# Mutating an antibody Fv against a Sphingomonas DUF167 domain-containing protein

The target was a DUF167 domain-containing protein from Sphingomonas.

Target sequence: MNQSNNNGGLPFAADADGVTLAVRVTPRASRTEIVGVRDMTDGRLALAVRVASPPAEGKANAALIDFLADTLGIARSAINLRAGTSARLKLVRVSGDGPALAARLAALVGV

Starting Fv, with VH and VL each numbered sequentially: VH: QVQLVQSGAEVKKPGESLKISCKGSGYTFTSYSIGWVRQKPGKGLEWVGIINPANSGTRYSPSFQGLVTFSADKSSSTAYLQWSSLQASDTAIYYCARIDHPNWNIIMAVWGQGTTVTVSS VL: QSVLTQPPSASGTPGQRVTISCSGGSSNDNIGSFNWYQQLPATAPKLLIYNDNQRASGVSDRFSGSKSGTSASLAISGLQSVDEADYFCAAEDFAEGVVLFGGGTKLTVL

Here is the predicted structure of the unmutated complex.
Amino acid sequence: MNQSNNNGGLPFAADADGVTLAVRVTPRASRTEIVGVRDMTDGRLALAVRVASPPAEGKANAALIDFLADTLGIARSAINLRAGTSARLKLVRVSGDGPALAARLAALVGV
Amino acid sequence: QVQLVQSGAEVKKPGESLKISCKGSGYTFTSYSIGWVRQKPGKGLEWVGIINPANSGTRYSPSFQGLVTFSADKSSSTAYLQWSSLQASDTAIYYCARIDHPNWNIIMAVWGQGTTVTVSS
Amino acid sequence: QSVLTQPPSASGTPGQRVTISCSGGSSNDNIGSFNWYQQLPATAPKLLIYNDNQRASGVSDRFSGSKSGTSASLAISGLQSVDEADYFCAAEDFAEGVVLFGGGTKLTVL
Repeated sequence: MNQSNNNGGLPFAADADGVTLAVRVTPRASRTEIVGVRDMTDGRLALAVRVASPPAEGKANAALIDFLADTLGIARSAINLRAGTSARLKLVRVSGDGPALAARLAALVGV
Repeated sequence: QVQLVQSGAEVKKPGESLKISCKGSGYTFTSYSIGWVRQKPGKGLEWVGIINPANSGTRYSPSFQGLVTFSADKSSSTAYLQWSSLQASDTAIYYCARIDHPNWNIIMAVWGQGTTVTVSS
Repeated sequence: QSVLTQPPSASGTPGQRVTISCSGGSSNDNIGSFNWYQQLPATAPKLLIYNDNQRASGVSDRFSGSKSGTSASLAISGLQSVDEADYFCAAEDFAEGVVLFGGGTKLTVL
């Protein structure tokens, strides 16, 4: 297997059935927004997102899911946290047309 | 053929310094991180930490923070693990592994053969 | 360093199916995908399974992996004497930013 750190400069990977996206969440922001792509110092990239929510775990997760659903134009039920529910680094699975979702996500991060 | 070749066995005394190496070949060295794993005699595997050779970014396991230092030399495709002052409890085999990241998973698909470090008075 | 929980030993006879469990516990919802490593005596670990259920290149289809919640399982069908080894599960703890290893399971083929 040969999966390099670069991953094409993207914090996500697509397959036919969706996209797996890494997100680093900062709560207590004035507004919910994508900050950019950040290197997690281990060679992996994450999408840095500020959320306008209290720091409580359920609030930040809900705000992130709402934001991604609205931004990608998909149902909230298509977005699931695979790992990191109580961590600032979260692994998010977005179900759907993987290539189309990847194209939308790439546009959001400026690529 | 992706390969990691580690430096030879070391026998040291407490308080001595040591730097061991892990040379990668058959791939673009700066495109993959190197993980370090310790195995004490008769024990399981322990995560030491990771270095990204492209920018020398490091992340240490809390158990090893301040006790070891990682470095990498891009020109020789070699990663290093070093101690400034060895203790007897550092006696172990130290493995390096190339890290693959499919689906955001730290996967050690290619391992070095290990370097045995023995620290005794 | 925290580790994932594995039974310290397992055994079977040639031809049988053996499973080895790995538990992150109910409070470890920050645990990522599981990998499994085989370590034959006096050798470096070898990747068997990654991303919960994917076989590494060159690994026999007698090996399979699965995940349920925060627990993972390695199954070995058609057990052979060459399967006698130590088996380690691993997963990243995203809250601590470290790789966790299970304590290892020594498999004996009787």

All structures and binding effects described here were inferred by computation, not observed in experiments.

Design 1. VH Gly57 in CDR-H2 was mutated to Leu, and VH Pro102 in CDR-H3 to Gly. Gly57 had only grazed the target's Thr41, while Pro102 had rested against its Met1 and Gln3. The complex was predicted to be looser than with the starting Fv, which remained the baseline. Leu57 packed against Thr41, and VL Asp52 gained a salt bridge to the target's Arg82, but Gly102 made no lasting contact. Exchanging a rigid proline for a flexible glycine may have loosened CDR-H3 as well as removing a packing surface, although the mutations were not tested separately.

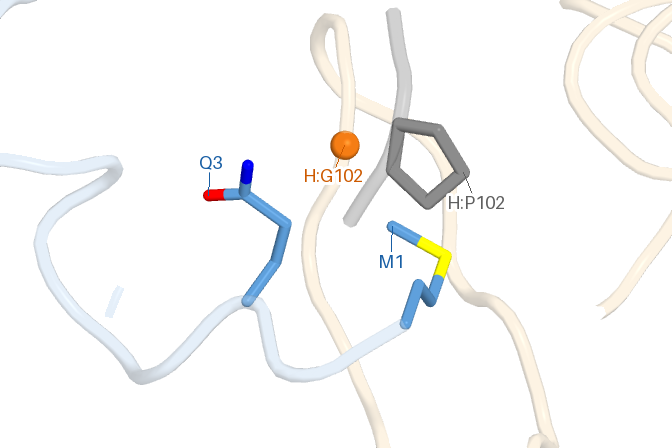
VH Pro102 to Gly beside target Met1 and Gln3, with the old side chain gray, the new one orange and the target's residues blue, as in all close-ups. Throughout, dashed lines are the polar contacts of just the one model drawn; some don't hold up in repeat predictions, and the text doesn't count them.

Design 2. VH Asp100 in CDR-H3 was mutated to Val, and VL Asn30 in CDR-L1 to Asp. Asp100 had packed on the target's Met1 and hydrogen-bonded to the backbone of its Asn2 and Gln3. Asn30 had packed on the target's Gly84 and Ser86, with hydrogen bonds to the backbone of Thr85 and Ser86 and to the Ser86 side chain. The modelled interface was better than the baseline's, and this design became the new baseline. Asp30 kept the contacts of the asparagine. Val100 gave up the hydrogen bonds and packed on Met1 and Asn2, while VH Ala109 and VL Leu47 replaced VH Ile107 against Met1. A nonpolar pocket may suit the methionine, and a carboxylate is a good acceptor for backbone NH groups, so either mutation could have contributed.

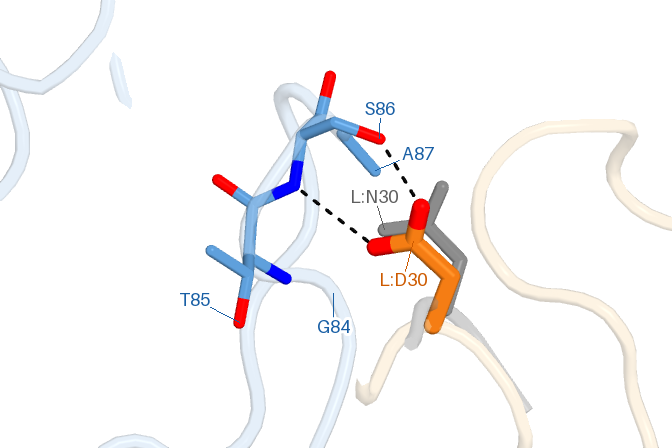
VL Asn30 to Asp with target Gly84, Thr85, Ser86 and Ala87.

Design 3. VL Asp30 was mutated to Glu, and VL Phe94 in CDR-L3 to Leu. Asp30 had been hydrogen-bonded to the target loop at Thr85 and Ser86, and Phe94 had covered the target's Ala83, Gly84, Leu89 and Leu91. The prediction was poorer binding, so both mutations were dropped. Glu30 merely packed on Thr85, Leu94 reached only Ala83, and VL Asp29 lost its backbone hydrogen bond to Gly84. Glutamate was probably too long to fit the loop as Asn and Asp had, and leucine too small to span the hydrophobic patch, but their shares of the loss were unknown.

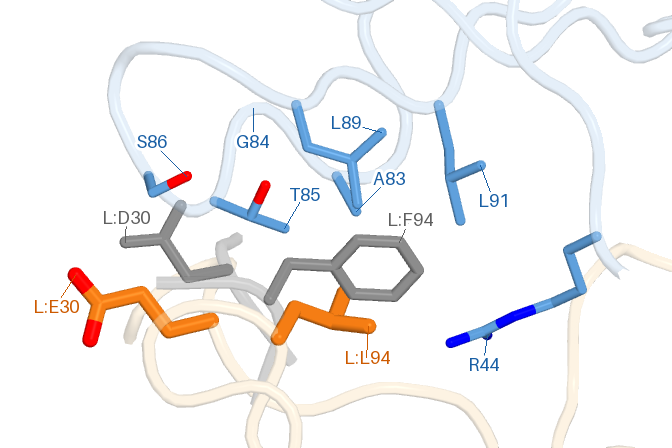
VL Asp30 to Glu and VL Phe94 to Leu with target Arg44, Ala83 to Ser86, Leu89 and Leu91.

Design 4. VH Ile106 in CDR-H3, which had lain against the target's Arg44, was mutated to Arg. According to the model, this greatly diminished binding, and the baseline was kept. Arg106 formed a salt bridge with the target's Asp42 but brought its positive charge close to Arg44. VH Arg59 lost its own salt bridge to Asp42, and VH Asn55 lost its hydrogen bond to the target's Asp39. The new ion pair thus appeared only to replace an existing one, at the price of nonpolar packing.

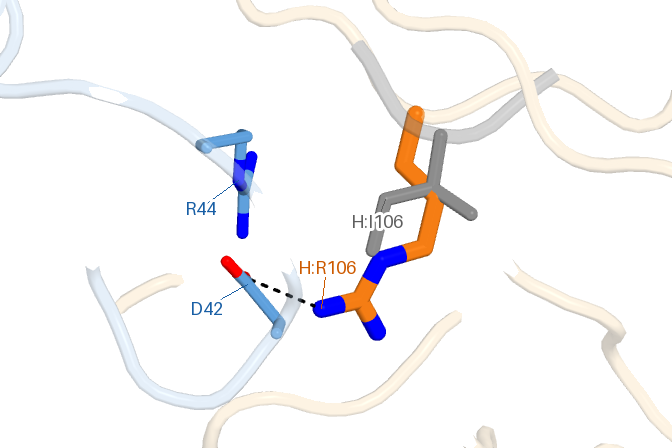
VH Ile106 to Arg with target Asp42 and Arg44.

Design 5. VH Ser31 in CDR-H1 was mutated to Val, and VH Thr58 in CDR-H2 to Ser. Ser31 had shared a backbone-to-backbone hydrogen bond with the target's Asn5, and Thr58 had been in marginal contact with its Thr41. The pair was a large predicted loss for binding and was discarded. Val31 still bonded to Asn5 through its backbone, and Ser58 stayed marginal. Next to position 31, however, VH Tyr32 lost its hold on the target's Asn2 and Ser4, and VH Ser33 lost its hydrogen bond to Asn5. The branched valine may have disturbed the fit of CDR-H1, though an effect of Ser58 could not be excluded.

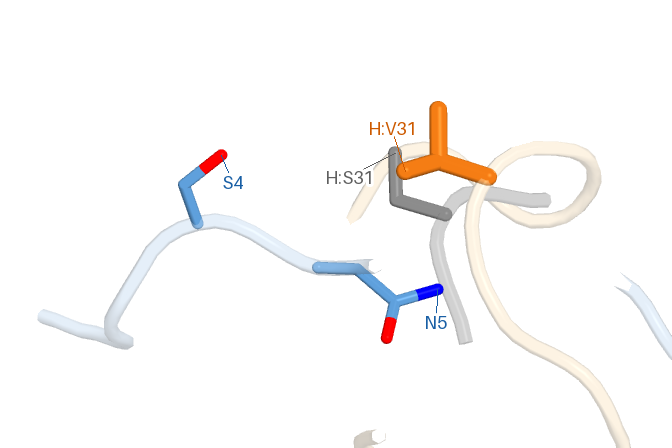
VH Ser31 to Val with target Ser4 and Asn5.

Design 6. VH Ser33 in CDR-H1 was mutated to Tyr, and VH Trp104 in CDR-H3 to Phe. Ser33 had hydrogen-bonded to the target's Asn5 and to the backbone of its Asp42. Trp104 had packed among the target's Pro11, Phe12, Ala13, Thr20, Ala22, Arg44 and Leu91, with hydrogen bonds to Arg44 and the Leu45 backbone. Predicted affinity fell sharply, and the baseline stood. The model could not place this Fv reliably, so there were no new contacts to interpret. A tyrosine might have crowded the space that serine occupied, but this design alone could not assign the loss to either mutation.

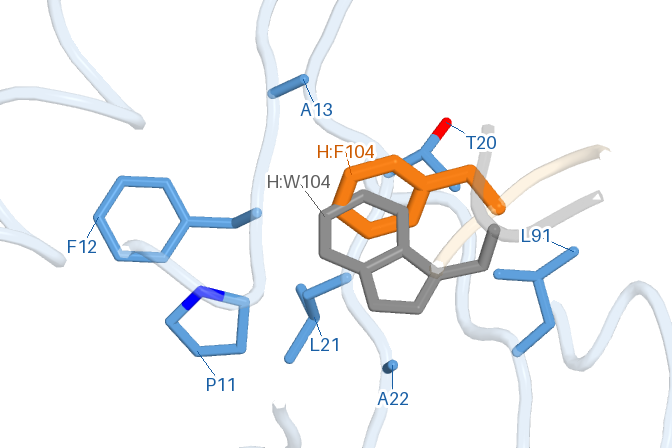
VH Trp104 to Phe with target Pro11, Phe12, Ala13, Thr20, Leu21, Ala22 and Leu91.

Design 7. VH Arg59 in CDR-H2 was mutated to Tyr, and VH Val100 to Thr. Arg59, though near the target's Arg44, had formed a salt bridge with its Asp42 and a hydrogen bond to the backbone of its Met40. Val100 had packed on the target's Met1 and Asn2. The complex was expected to be much looser than with the baseline, and neither mutation was kept. No dependable binding geometry emerged. Tyrosine could not supply the charge that paired with Asp42, and threonine put a hydroxyl where a methyl had been; either might have mattered.

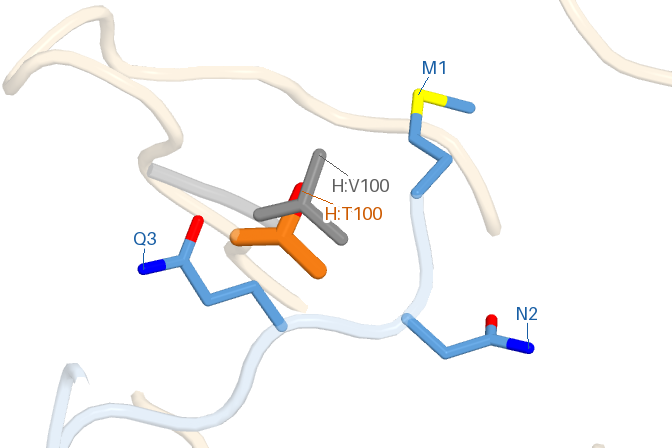
VH Val100 to Thr with target Met1, Asn2 and Gln3.

Design 8. VH His101 in CDR-H3 was mutated to Tyr, and VL Glu92 in CDR-L3 to Asp. His101 had hydrogen-bonded to the target's Asn5 and packed on its Arg44, with which Glu92 had formed a salt bridge. The computed interface was far worse, leaving the baseline unchanged. The position of the Fv was too uncertain for contacts to be read. The shorter aspartate may have failed to reach Arg44, or the tyrosine hydroxyl may have found no room.

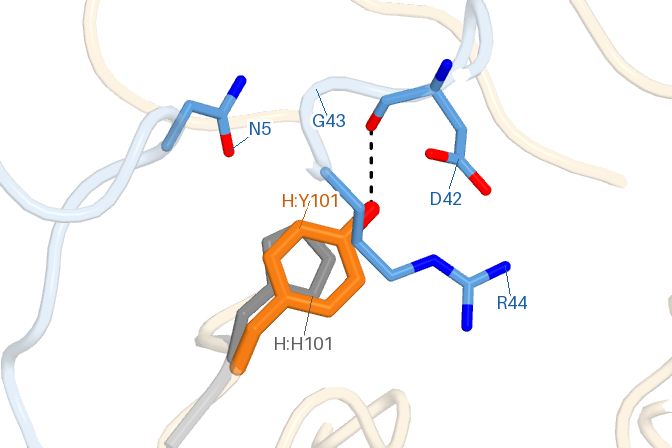
VH His101 to Tyr with target Asn5, Asp42, Gly43 and Arg44.

Design 9. VH Tyr32 in CDR-H1 was mutated to Met. The tyrosine had hydrogen-bonded to the backbone of the target's Asn2 and packed on its Ser4. The model pointed to much poorer binding, so Tyr32 was retained. Met32 packed on the target's Gln3 instead, while VH Asn52 lost its hydrogen bond to the target's Asn5 and VL Leu47 lost touch with its Met1. A flexible side chain with neither ring nor hydroxyl probably held the target's N-terminal segment less firmly.

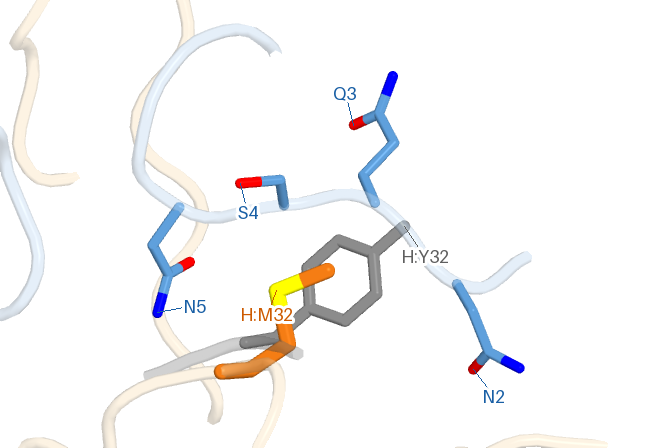
VH Tyr32 to Met with target Asn2, Gln3, Ser4 and Asn5.

Design 10. VH Tyr32, the partner of the target's Asn2 and Ser4, was next mutated to Glu. The calculation indicated that this strongly diminished binding, and the baseline stayed. Glu32 packed on Ser4 but did not bond to Asn2, and VH Ser31, Ser33 and Asn52 all lost hydrogen bonds to the target's Asn5. Since neither a nonpolar nor an acidic replacement had served, the position seemed to need tyrosine's combination of a rigid ring and a hydrogen-bond donor.

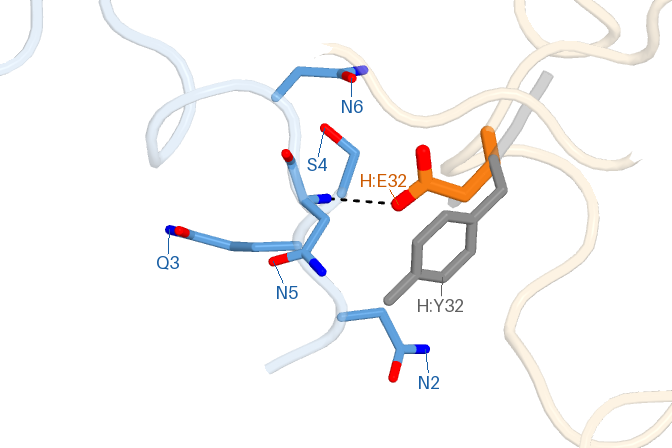
VH Tyr32 to Glu with target Asn2 to Asn6.

Design 11. VL Tyr50, a framework residue that had packed on the target's Met1, was mutated to Arg. This was a predicted loss for binding and was not carried forward. Arg50 had no stable contact with the target. VH His101 and Pro102 gained hydrogen bonds to the target's Asn5 and Asn7, respectively, but VH Tyr32 lost its bond to Asn2, and VH Ser33 and Asn52 lost theirs to Asn5. Removing an aromatic wall beside Met1 plausibly let the whole N-terminal segment shift.

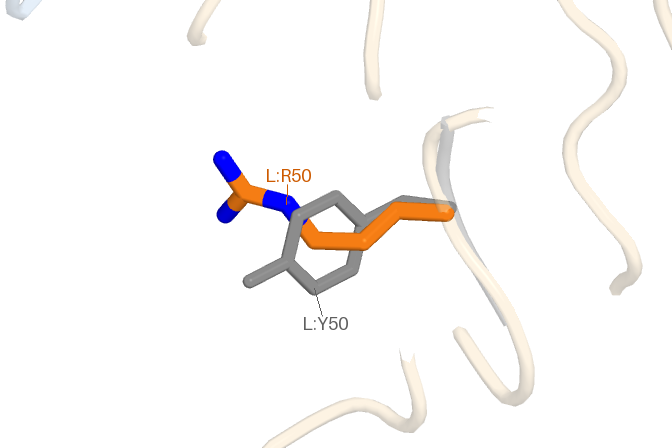
VL Tyr50 to Arg, with the old binder laid onto the new pose and no target residue close enough to be drawn.

Design 12. VH Val100 was again mutated to Thr, now together with VL Ala95 to Trp in CDR-L3. Val100 had packed on the target's Met1 and Asn2, whereas Ala95 had only brushed its Ser86 and Ala87. Modelled affinity dropped steeply, and both mutations were set aside. The model found no trustworthy arrangement of the complex. Thr100 was shared with Design 7, which hinted that a polar group was unwelcome beside Met1. It was never tested alone, however, and the bulky tryptophan could equally have been responsible.

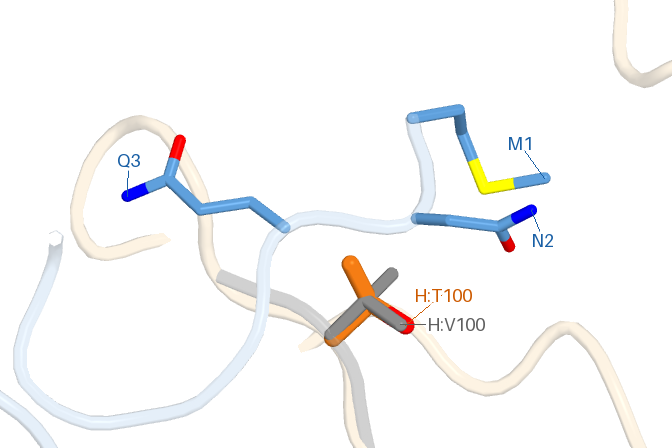
VH Val100 to Thr with target Met1, Asn2 and Gln3, the variant laid onto the earlier design's pose.

Design 13. VH His101 was mutated to Phe, and VH Ile107, also in CDR-H3, to Val. His101 had bonded to the target's Asn5 and packed on its Arg44, while Ile107 had no persistent contact in the baseline. The complex was predicted to be tighter, and this design became the baseline. Phe101 gave up the hydrogen bond but lay across the target's Asp42, Gly43 and Arg44. Val107 took over from VH Ala109 against the target's Met1, and VH Ser33 added a backbone hydrogen bond to Asn5. Broader packing may have explained the gain, though neither mutation was isolated. The result also suggested that the difficulty in Design 8 lay with the tyrosine hydroxyl or VL Asp92, rather than with a six-membered ring at position 101.

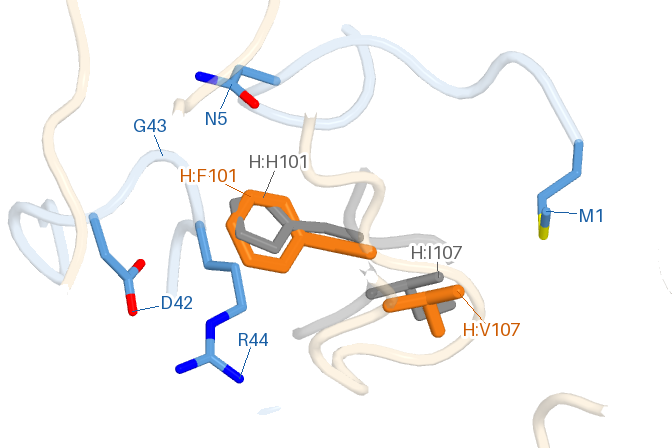
VH His101 to Phe and VH Ile107 to Val with target Met1, Asn5, Asp42, Gly43 and Arg44.

Design 14. VH Trp104 was mutated to Phe, this time alone. The tryptophan had filled the site around the target's Pro11, Phe12, Ala13, Thr20, Ala22, Arg44 and Leu91 and had bonded to the backbone of its Leu45. The computed interface was better than the baseline's, and the mutation was carried forward. Phe104 kept most of the packing and the backbone hydrogen bond to Arg44, but lost the bond to Leu45 and the packing on Ala13 and Arg44. VL Phe94 gained contact with the target's Gly84. The contacts did not readily explain the gain, although the smaller ring may have fitted with less strain. In hindsight, Tyr33 was the likelier cause of the loss in Design 6, albeit on a different baseline.

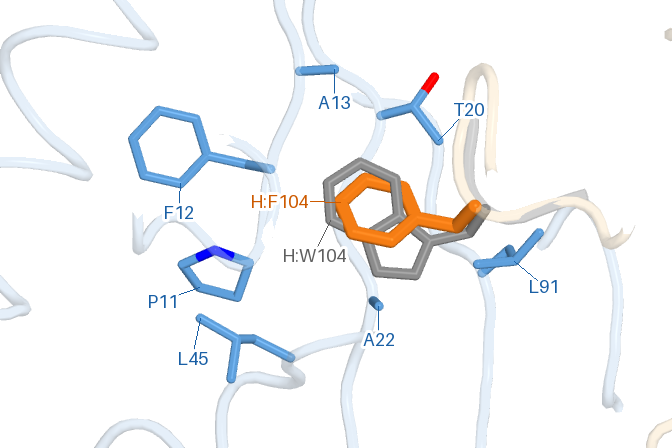
VH Trp104 to Phe with target Pro11, Phe12, Ala13, Thr20, Ala22, Leu45 and Leu91.

Design 15. VH Ser33 was mutated to Phe, and VH Asn103 in CDR-H3 to Tyr. Ser33 had hydrogen-bonded to the target's Asn5 and Asp42 backbone, while Asn103 had only skimmed its Ala13, Thr20 and Leu91. The forecast was much poorer binding, and the baseline was kept. Phe33 packed on the target's Asn5, Asp42 and Gly43 without hydrogen bonds, and Tyr103 packed on Ala13 and Thr20. VH Ile50, Asn52 and Asn55 lost their contacts with the target's Asp42, Asn5 and Asp39, respectively. As in Design 6, a ring at position 33 may have disrupted a close polar network, though neither design tested it alone.

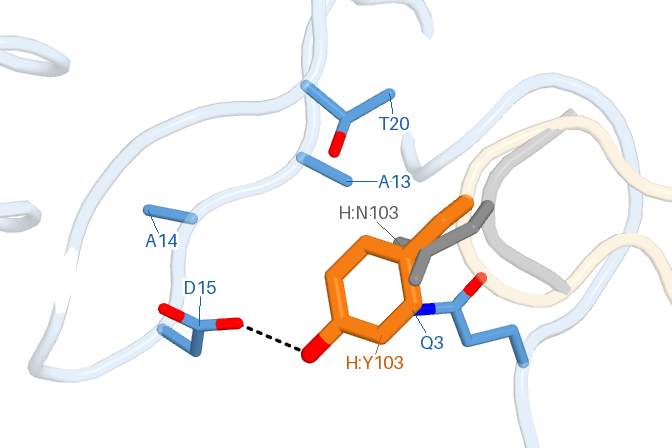
VH Asn103 to Tyr with target Gln3, Ala13, Ala14, Asp15 and Thr20.

Design 14 was the best overall, with a confidently modelled interface and far better predicted binding than the starting Fv. It carried VH Asp100 to Val, His101 to Phe, Trp104 to Phe and Ile107 to Val, together with VL Asn30 to Asp.

Final sequence: VH: QVQLVQSGAEVKKPGESLKISCKGSGYTFTSYSIGWVRQKPGKGLEWVGIINPANSGTRYSPSFQGLVTFSADKSSSTAYLQWSSLQASDTAIYYCARIVFPNFNIVMAVWGQGTTVTVSS VL: QSVLTQPPSASGTPGQRVTISCSGGSSNDDIGSFNWYQQLPATAPKLLIYNDNQRASGVSDRFSGSKSGTSASLAISGLQSVDEADYFCAAEDFAEGVVLFGGGTKLTVL

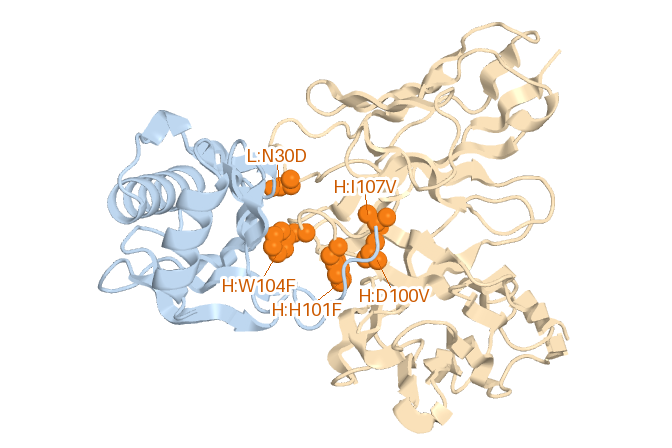
The whole final complex, with the target pale blue, the binder pale orange and the side chains that differ from the start as orange spheres.

Along the target's N-terminal segment, the predictions favored nonpolar or aromatic side chains around Met1 (VH Val100, VL Leu47 and VL Tyr50), a tyrosine at VH 32 for Asn2 to Ser4, and small polar residues at VH 31, 33 and 52 to bond with Asn5. Around the target's Asp39 to Arg44, they favored VH Asn55 as a hydrogen-bond partner, VH Arg59 and VL Glu92 as counter-charges, and VH Ile50, Phe101 and Ile106 for packing. Phenylalanines at VH 104 and VL 94 suited the largely hydrophobic surface around the target's Ala22, Leu89 and Leu91, and a short hydrogen-bond acceptor at VL 30 suited its Gly84 to Ser86 loop.

The clearest changes to avoid were Met or Glu at VH 32 and Arg at VH 106 or VL 50. On the weaker evidence of paired mutations, the predictions also disfavored a ring at VH 33, Val at VH 31, Thr at VH 100, Gly at VH 102, a longer side chain at VL 30, smaller ones at VL 92 and 94, and removal of the charge at VH 59.